An arginine in a surface loop, with more arginines close beside it, marks the binding site on ribonuclease S-2 from Antirrhinum hispanicum. The binder is a 73-residue minibinder with two helices facing this target.

Target sequence: QFDYFKLVLQWPNSYCSLKTTHCPRTRLPSQFTIHGLWPDNKSWPLSNCRDTSADVLKITDKGLIQDLAVHWPDLTRRQRKVPGQKFWVTQWKKHGACALPMYSFNDYFVKALELKKRNNVLDMLSRKSLTPGDQRVDVSDVNGAITKVTGGIAILKCPEGYLTEVIICFDPSGFPVIDCPGPFPCKDDPLEFQVLSRRKFQDL

Starting binder: NEEKKEEIEEIIDDIADVIDAIIFIDNAAEASAKDSSMGEEEKERERKLYEDTMAELLAELEQLIEELKEALQ

Backbone model:
């Protein structure tokens, strides 16, 4: 059992701009992508809730695979004609299995896609003119834009001054959005929010 | 069989990408150590950051190599 979901969304250009991150891609998605969907408890964190070593863990539905490749790519891997599944399987083993029996292996990924598609953070930010580009954005403005649409307080992560992750918290059923319990590591500082990888741009 | 071949090919591709990341981090750590514009405290923080990242990448490579050995059995 778990108290709430964390939908952990990642801004690809920020993530791939971090000092320790190597993204072997010439083009990055121009949208938030899923890092994970994490069942959690407010008082005690969850992970590795079940022994999955005997399970056959492969997604076989072609439509689901195509959607996951678009919305949940492993940015640390080259883009491939046939998407690898190790990132998705690892996320399920570490986190998704904690949602059993409420969400089966396939239902977990379907739910994550549903929540991501229903909560388009880039659109929420653009409604407040917080679009990625040559601008910097304040933590309070980002949170305000998200809260105005979802009704719940999101967690932001901003290593090295980049708006890198947005976490939206949900009831276990996926509705409603709830206030994330924290912690809230970003201060109200101007954050970088870019469309191009700093590393790729520097090579020009 | 086709499913086994796909599994092995995915592992080999992952190994190649992790090796590229290891080379990238090694180069970044060297550049950081030679950057005369940084103070000693900042250099020490970056050194530890790159060491921790390298340890994670090496552990990932080791895991992938074990998976490849198992798939080849």
């Amino acid at each position: 059992q778990f108290d709430y979901f964390k939908l952990v969304l990642q801004w690809p250009n920020s993530y791939c701009s971090l000092k320790t991150t190597h993204c072997p891609r010439t083009r990055l998605p121009s949208q938030f992508t899923i890092h994970g969907l994490w069942p959690d408890n407010k008082s005690w964190p969850l992970s590795n809730c079940r022994d999955t070593s005997a399970d056959v863990l492969k997604i076989t539905d072609k439509g689901l695979i195509q959607d996951l490749a678009v919305h949940w790519p492993d940015l640390t891997r080259r883009q491939r004609k046939v998407p690898g599944q190790k990132f998705w399987v690892t996320q399920w083993k570490k986190h998704g299995a904690c949602a059993l029996p409420m969400y089966s292996f396939n239902d977990y990924f379907v739910k994550a896609l549903e929540l991501k598609k229903r909560n388009n953070v880039l659109d929420m930010l653009s409604r407040k003119s917080l679009t990625p580009g040559d601008q910097r954005v304040d933590v309070s403005d980002v949170n305000g834009a998200i809260t105005k649409v979802t009704g719940g307080i999101a967690i932001l992560k901003c290593p090295e001054g980049y708006l890198t992750e947005v976490i939206i918290c949900f009831d276990p059923s996926g509705f409603p959005v709830i206030d994330c319990p924290g912690p809230f590591p970003c201060k109200d500082d101007p954050l970088e929010f870019q469309v191009l990888s700093r590393r790729k741009f520097q090579d020009l | 069989n086709e499913e086994k071949k796909e599994e092995i090919e995915e592992i080999i591709d992952d190994i190649a990408d992790v090796i590229d990341a290891i080379i990238f981090i090694d180069n970044a750590a060297e550049a950081s150590a030679k950057d005369s514009s940084m103070g000693e405290e900042e250099k020490e923080r970056e050194r530890k950051l790159y060491e921790d990242t390298m340890a994670e990448l090496l552990a990932e490579l080791e895991q992938l190599i074990e998976e490849l050995k198992e798939a080849l059995q």

That arginine is the target's Arg77, which with Arg78, Arg80 and Lys86 forms a positively charged patch. Another target loop presents Lys19, Thr20 and His22. All structures and binding effects here come from computation rather than experiment. Each design is made from the running best and compared with it, and its mutations are kept only if it scores higher.

Q: Binder Thr53, in the second helix, rests against target Thr20. What does T53A do?

A: Predicted binding is improved, and this becomes the running best. Ala53 still meets Thr20, and binder Leu49 now reaches target Lys19. The smaller side chain probably lets the helix settle closer to the loop.

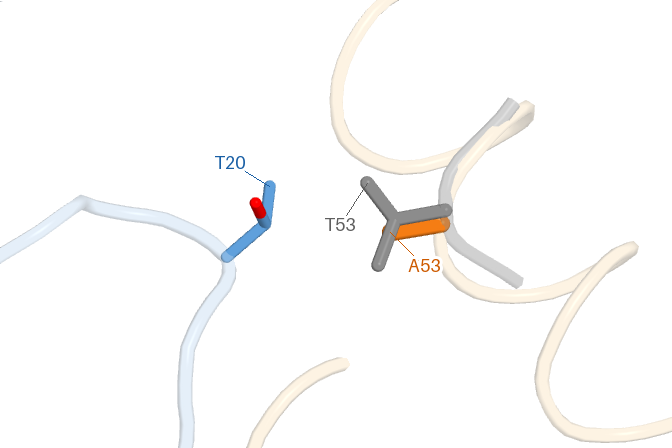
T53A beside target Thr20, with the old side chain in gray, the new one in orange and the target in blue. Each close-up shows one of several predicted models, with close polar atoms joined by dashes; only those that persist from model to model count as bonds in the text.

Q: Binder Asp13, in the first helix, lies against target Arg80 and makes a backbone hydrogen bond to it. How does D13Y fare?

A: Predicted binding is essentially unchanged. Tyr13 touches target Arg78 and Arg80, while binder Asp14 and Asp17 lose their salt bridges to Arg80, so gains and losses may cancel.

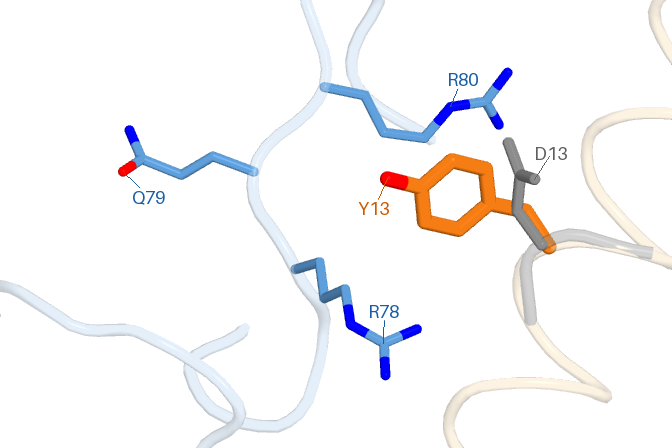
D13Y with target Arg78, Gln79 and Arg80.

Q: Next door, binder Asp14 leans on target Arg77 and forms salt bridges with it and Arg80. What about D14F?

A: It scores below the running best. The ring contacts target Arg77 and Lys86, but binder Glu60 loses its salt bridge to Arg77. Phenylalanine seems to offer too little in exchange for the polar contacts it displaces.

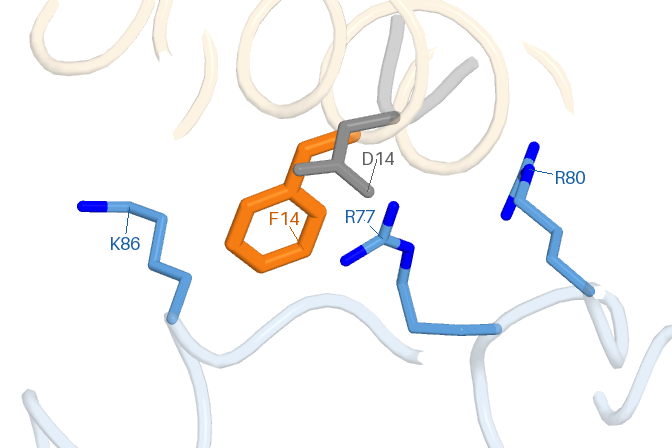
D14F with target Arg77, Arg80 and Lys86.

Q: Binder Met54, in the second helix, has no lasting contact with the target. Does M54K matter?

A: The design scores about level with the running best. Lys54 does not engage the target either, which is probably why the added charge is tolerated.

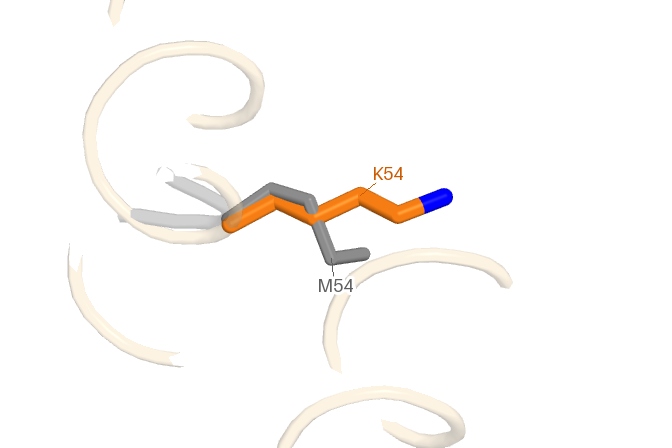
M54K, with no target residue near enough to draw.

Q: Binder Val18, in the first helix, only grazes target Arg77. What follows from V18E?

A: Predicted binding is greatly reduced. Glu18 forms a salt bridge with Arg77, but binder Glu10 loses contact with target Gly84 and Gln85. A charge may be costly in a spot suited to a small hydrophobic group, shifting the helix despite the new pairing.

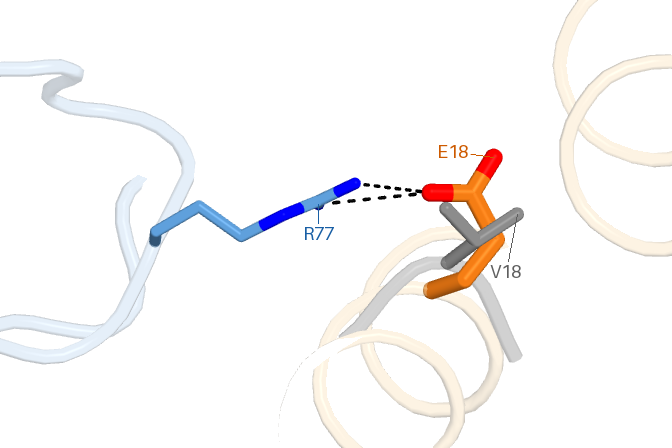
V18E with target Arg77.

Q: A turn further along, binder Ala21 sits against target His22. What is the effect of A21L?

A: It is expected to hurt badly. Leu21 still touches His22, but packing is lost between binder Asp14 and target Arg77, and between binder Tyr50 and target Lys19. The extra bulk probably wedges the surfaces apart.

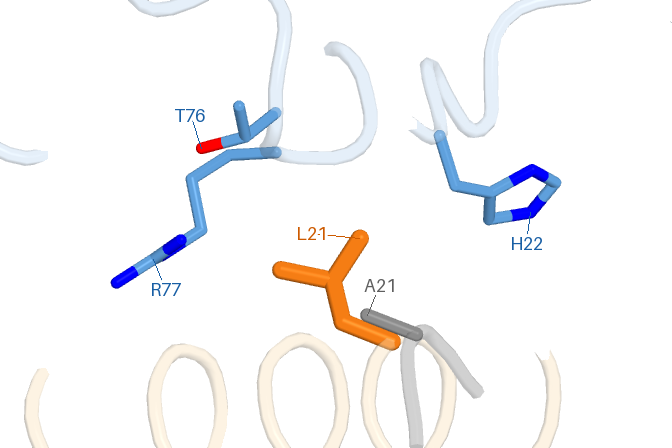
A21L with target His22, Thr76 and Arg77.

Q: D14W puts tryptophan in place of the binder aspartate paired with target Arg77 and Arg80. How does it compare?

A: Predicted binding stays about the same. Trp14 spreads over target Arg77, Lys86 and Phe87, and binder Glu10 adds packing on target Gln85 and Lys86. This broader contact may repay the lost salt bridges where phenylalanine's does not.

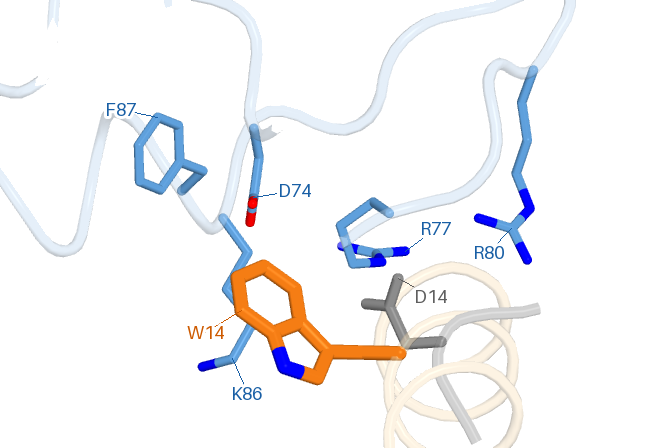
D14W with target Asp74, Arg77, Arg80, Lys86 and Phe87.

Q: Binder Asp13 touches target Arg80, and binder Glu67, in the second helix, forms a salt bridge with target Lys86. What does D13Q/E67W do?

A: The pair makes no appreciable difference to predicted binding. Gln13 hydrogen-bonds to Arg80 and Trp67 lies along Lys86. New contacts may stand in for the lost charge pairing, though the separate effects are unknown.

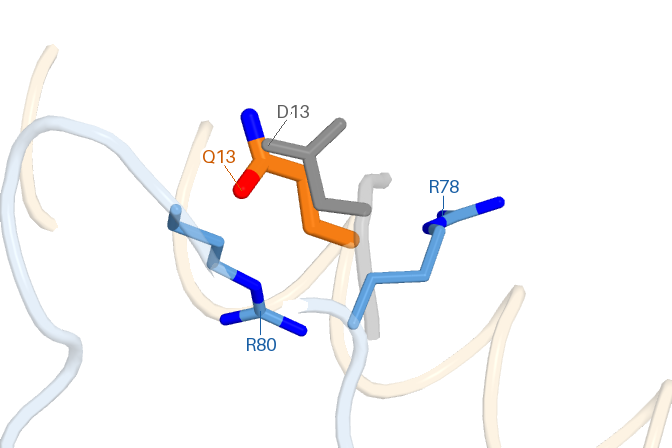
D13Q with target Arg78 and Arg80.

Q: Binder Asp17, in the first helix, touches target Arg77, hydrogen-bonds to the backbone of Arg78 and forms salt bridges with Arg78 and Arg80. What happens with D17W?

A: It scores far below the running best, and the binder can no longer be placed reliably on the target. A bulky neutral ring presumably cannot replace a compact carboxylate that engages both the loop's backbone and its charges.

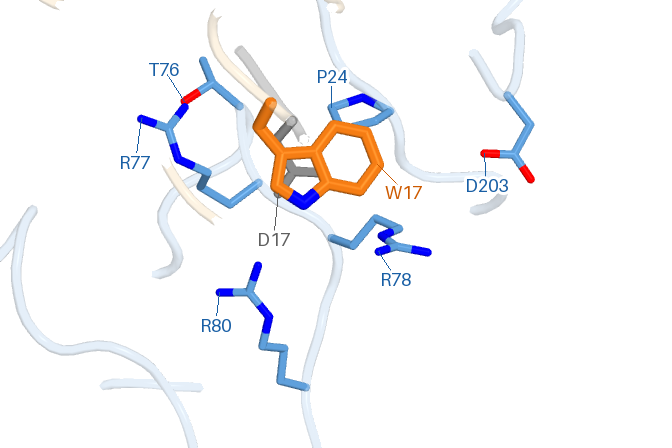
D17W with nearby target residues including Arg77, Arg78 and Arg80.

Q: Binder Phe24, in the first helix, rests on target His22, while binder Glu67 pairs with target Lys86. How does F24Y/E67Q fare?

A: Predicted binding is about unchanged. Tyr24 keeps His22 and adds target Phe201, and Gln67 hydrogen-bonds to Lys86. Both mutations roughly preserve shape and partner, which may explain the even result.

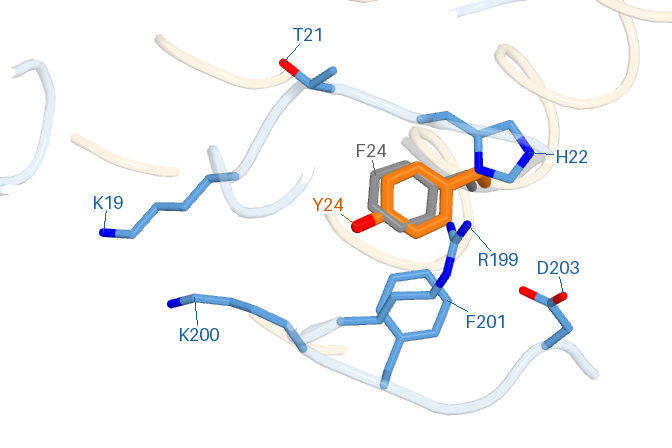
F24Y with target residues including Thr21, His22 and Phe201.

Q: Binder Glu46, in the second helix, lies against target Lys19 and forms a salt bridge with it. What about E46Y?

A: Predicted binding is reduced. Tyr46 touches Lys19 without pairing with its charge, and binder Leu49 and Ala53 come away from target Thr20. The ring appears to loosen the local fit with little in return.

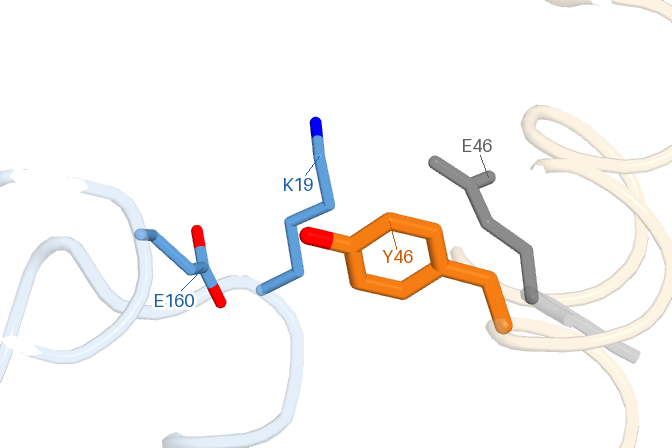
E46Y with target Lys19 and Glu160.

Q: And if that same partner of target Lys19 becomes an amide, in E46Q?

A: This is also expected to hurt. Gln46 stays against Lys19 and hydrogen-bonds to it. Since the shape hardly changes, the result suggests that the charge contributes.

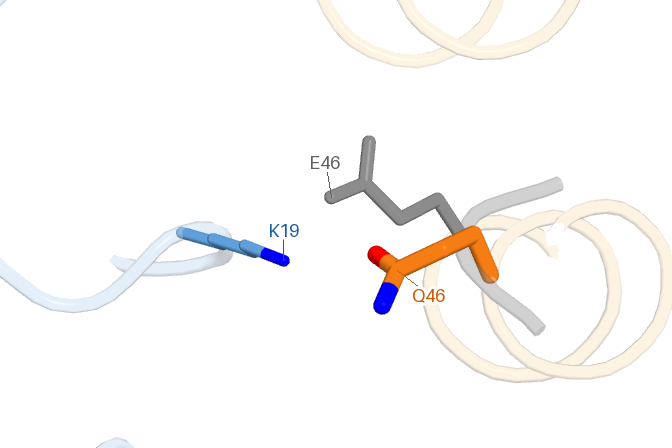
E46Q with target Lys19.

Q: What does E46W do in place of the glutamate's packing and salt bridge with target Lys19?

A: It scores about even with the running best. Trp46 touches Lys19 and reaches target Glu160, although binder Leu49 loses its contacts with the loop. The larger ring's reach may make up for the missing charge.

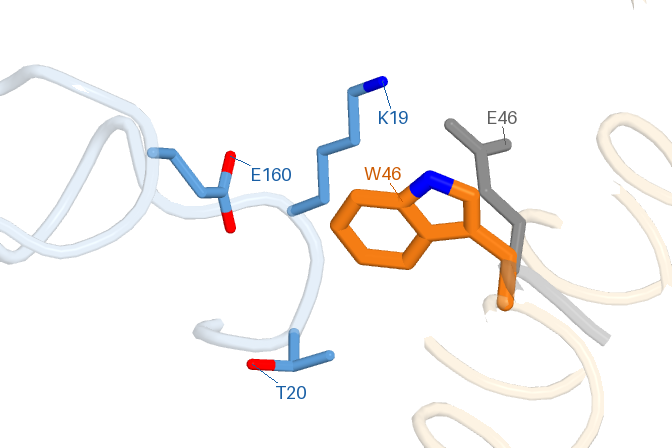
E46W with target Lys19, Thr20 and Glu160.

Q: Binder Asp17 engages target Arg77, Arg78 and Arg80. What comes of lengthening it by one carbon with D17E?

A: Predicted binding is reduced. Glu17 keeps the backbone hydrogen bond and the salt bridge to Arg80, but loses the bridge to Arg78, and binder Glu10 slips from target Gly84 and Gln85. Length evidently matters here as well as charge.

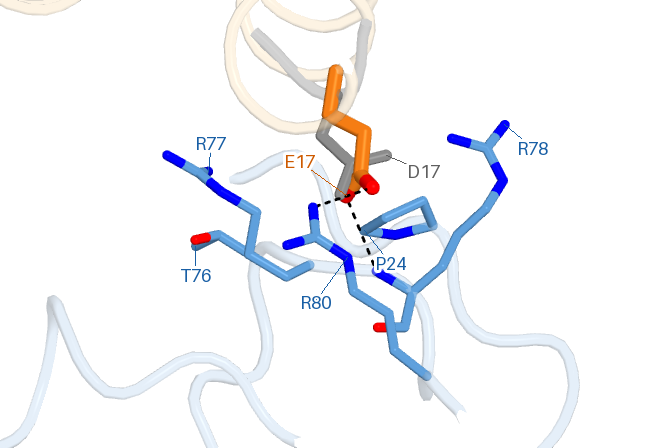
D17E with target residues including Arg77, Arg78 and Arg80.

Q: D14N turns the binder aspartate that bridges to target Arg77 and Arg80 into an amide. How does it compare?

A: It scores above the running best and is carried forward with T53A. Asn14 stays against Arg77 and hydrogen-bonds to it, while binder Asp13 takes up a salt bridge with Arg80. Removing a charge from this crowded acidic stretch may ease repulsion while preserving a polar contact.

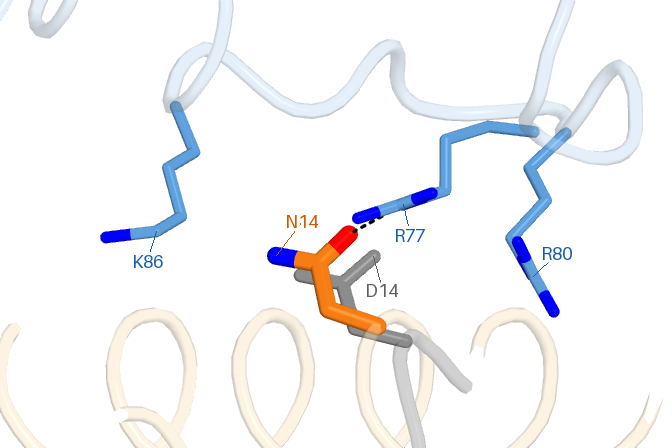
D14N with target Arg77, Arg80 and Lys86.

Q: Neither binder Ala28, in the first helix, nor Met38, in the binder's connecting loop, holds a steady contact with the target. What does A28R/M38L do?

A: Predicted binding is slightly improved, and both mutations join the running best. Arg28 hydrogen-bonds to the backbone of target Lys19, binder Glu46 loses its packing on that lysine, and Leu38 stays off the interface. The new bond is a plausible cause, but neither mutation is tested alone.

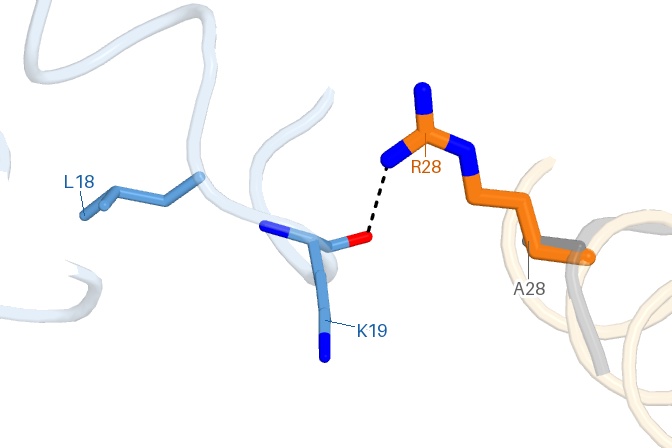
A28R with target Leu18 and Lys19.

Q: Binder Glu3, early in the first helix, brushes target Lys58, and binder Asp13 now pairs with target Arg80. What is the effect of E3Y/D13F?

A: Predicted binding holds roughly steady. Tyr3 lies against target Lys58 and Thr60, and Phe13 against Arg80. Aromatic packing perhaps offsets the lost salt bridge.

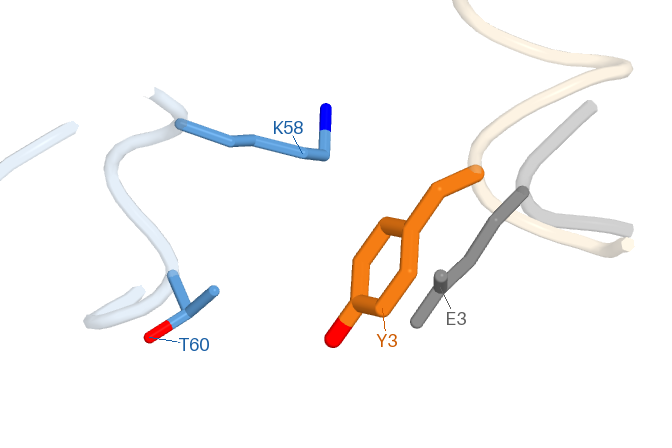
E3Y with target Lys58 and Thr60.

Q: Binder Ile25, in the first helix, presses on target Thr20. What happens with I25S?

A: Predicted binding is sharply reduced. Ser25 hardly reaches Thr20. The small polar group probably leaves a gap in the hydrophobic cluster around that threonine, and new contacts near the target's C-terminus do not appear to compensate.

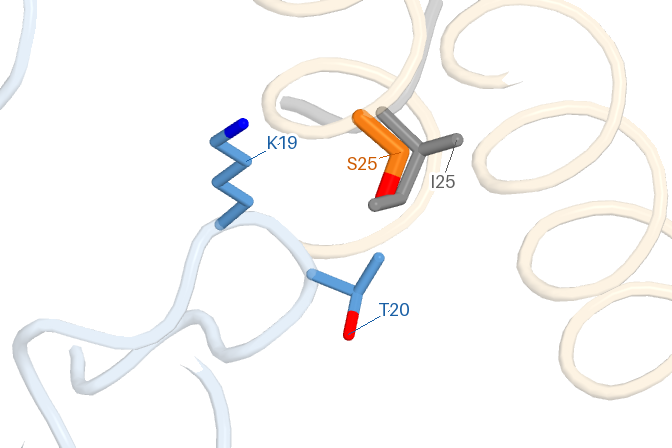
I25S with target Lys19 and Thr20.

Q: Binder Asp13 forms a salt bridge with target Arg80, while binder Arg45, in the second helix, has no regular target partner. How does D13L/R45K fare?

A: It is expected neither to help nor to hurt. Leu13 rests on Arg80 and makes a backbone hydrogen bond to it, and Lys45 remains out of contact. Binder Asn14 gains a hydrogen bond to Arg80, which may help cover for the lost charge.

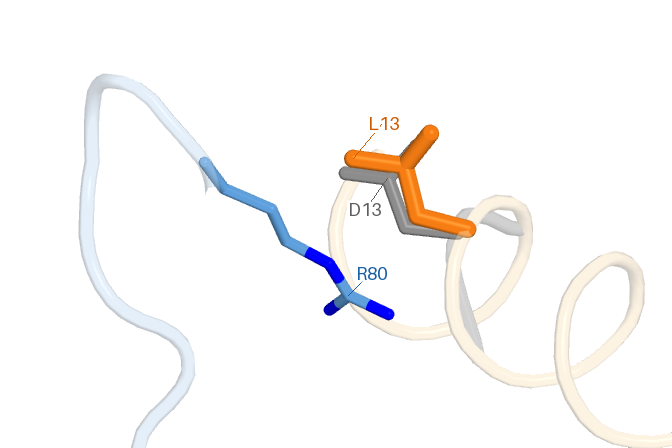
D13L with target Arg80.

The best design overall carries D14N/A28R/M38L/T53A. Its predicted binding is far better than that of the start, and its interface is modelled with confidence.

Final binder: NEEKKEEIEEIIDNIADVIDAIIFIDNRAEASAKDSSLGEEEKERERKLYEDAMAELLAELEQLIEELKEALQ

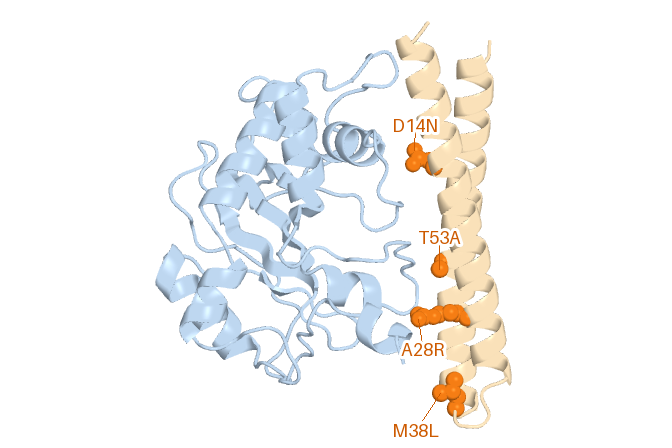
The final complex, with the target in pale blue, the binder in pale orange and the side chains that differ from the start as orange spheres.

Against the target's arginine loop, the predictions favor an acidic binder face with aspartate at position 17, where even glutamate falls short. Binder Glu10, Asp20, Glu60 and Glu67 supply polar contacts around it. More negative charge is not always favored: asparagine is the best residue tried at binder position 14, and valine far outscores glutamate at 18. Position 13 accepts varied side chains, and 67 appears tolerant in paired mutations.

Around target Thr20 and His22, the predictions favor a close hydrophobic fit, with small alanines at binder positions 21 and 53 and the larger Ile25, alongside Phe24, Leu49 and Tyr50. Target Lys19 is served by glutamate at binder position 46, with tryptophan about as good, and possibly by arginine at 28. The changes to avoid in the binder are added length or bulk at 17 and 21, an acid at 18, a small polar residue at 25, phenylalanine at 14, and loss of the charge at 46 without a contact that makes up for it.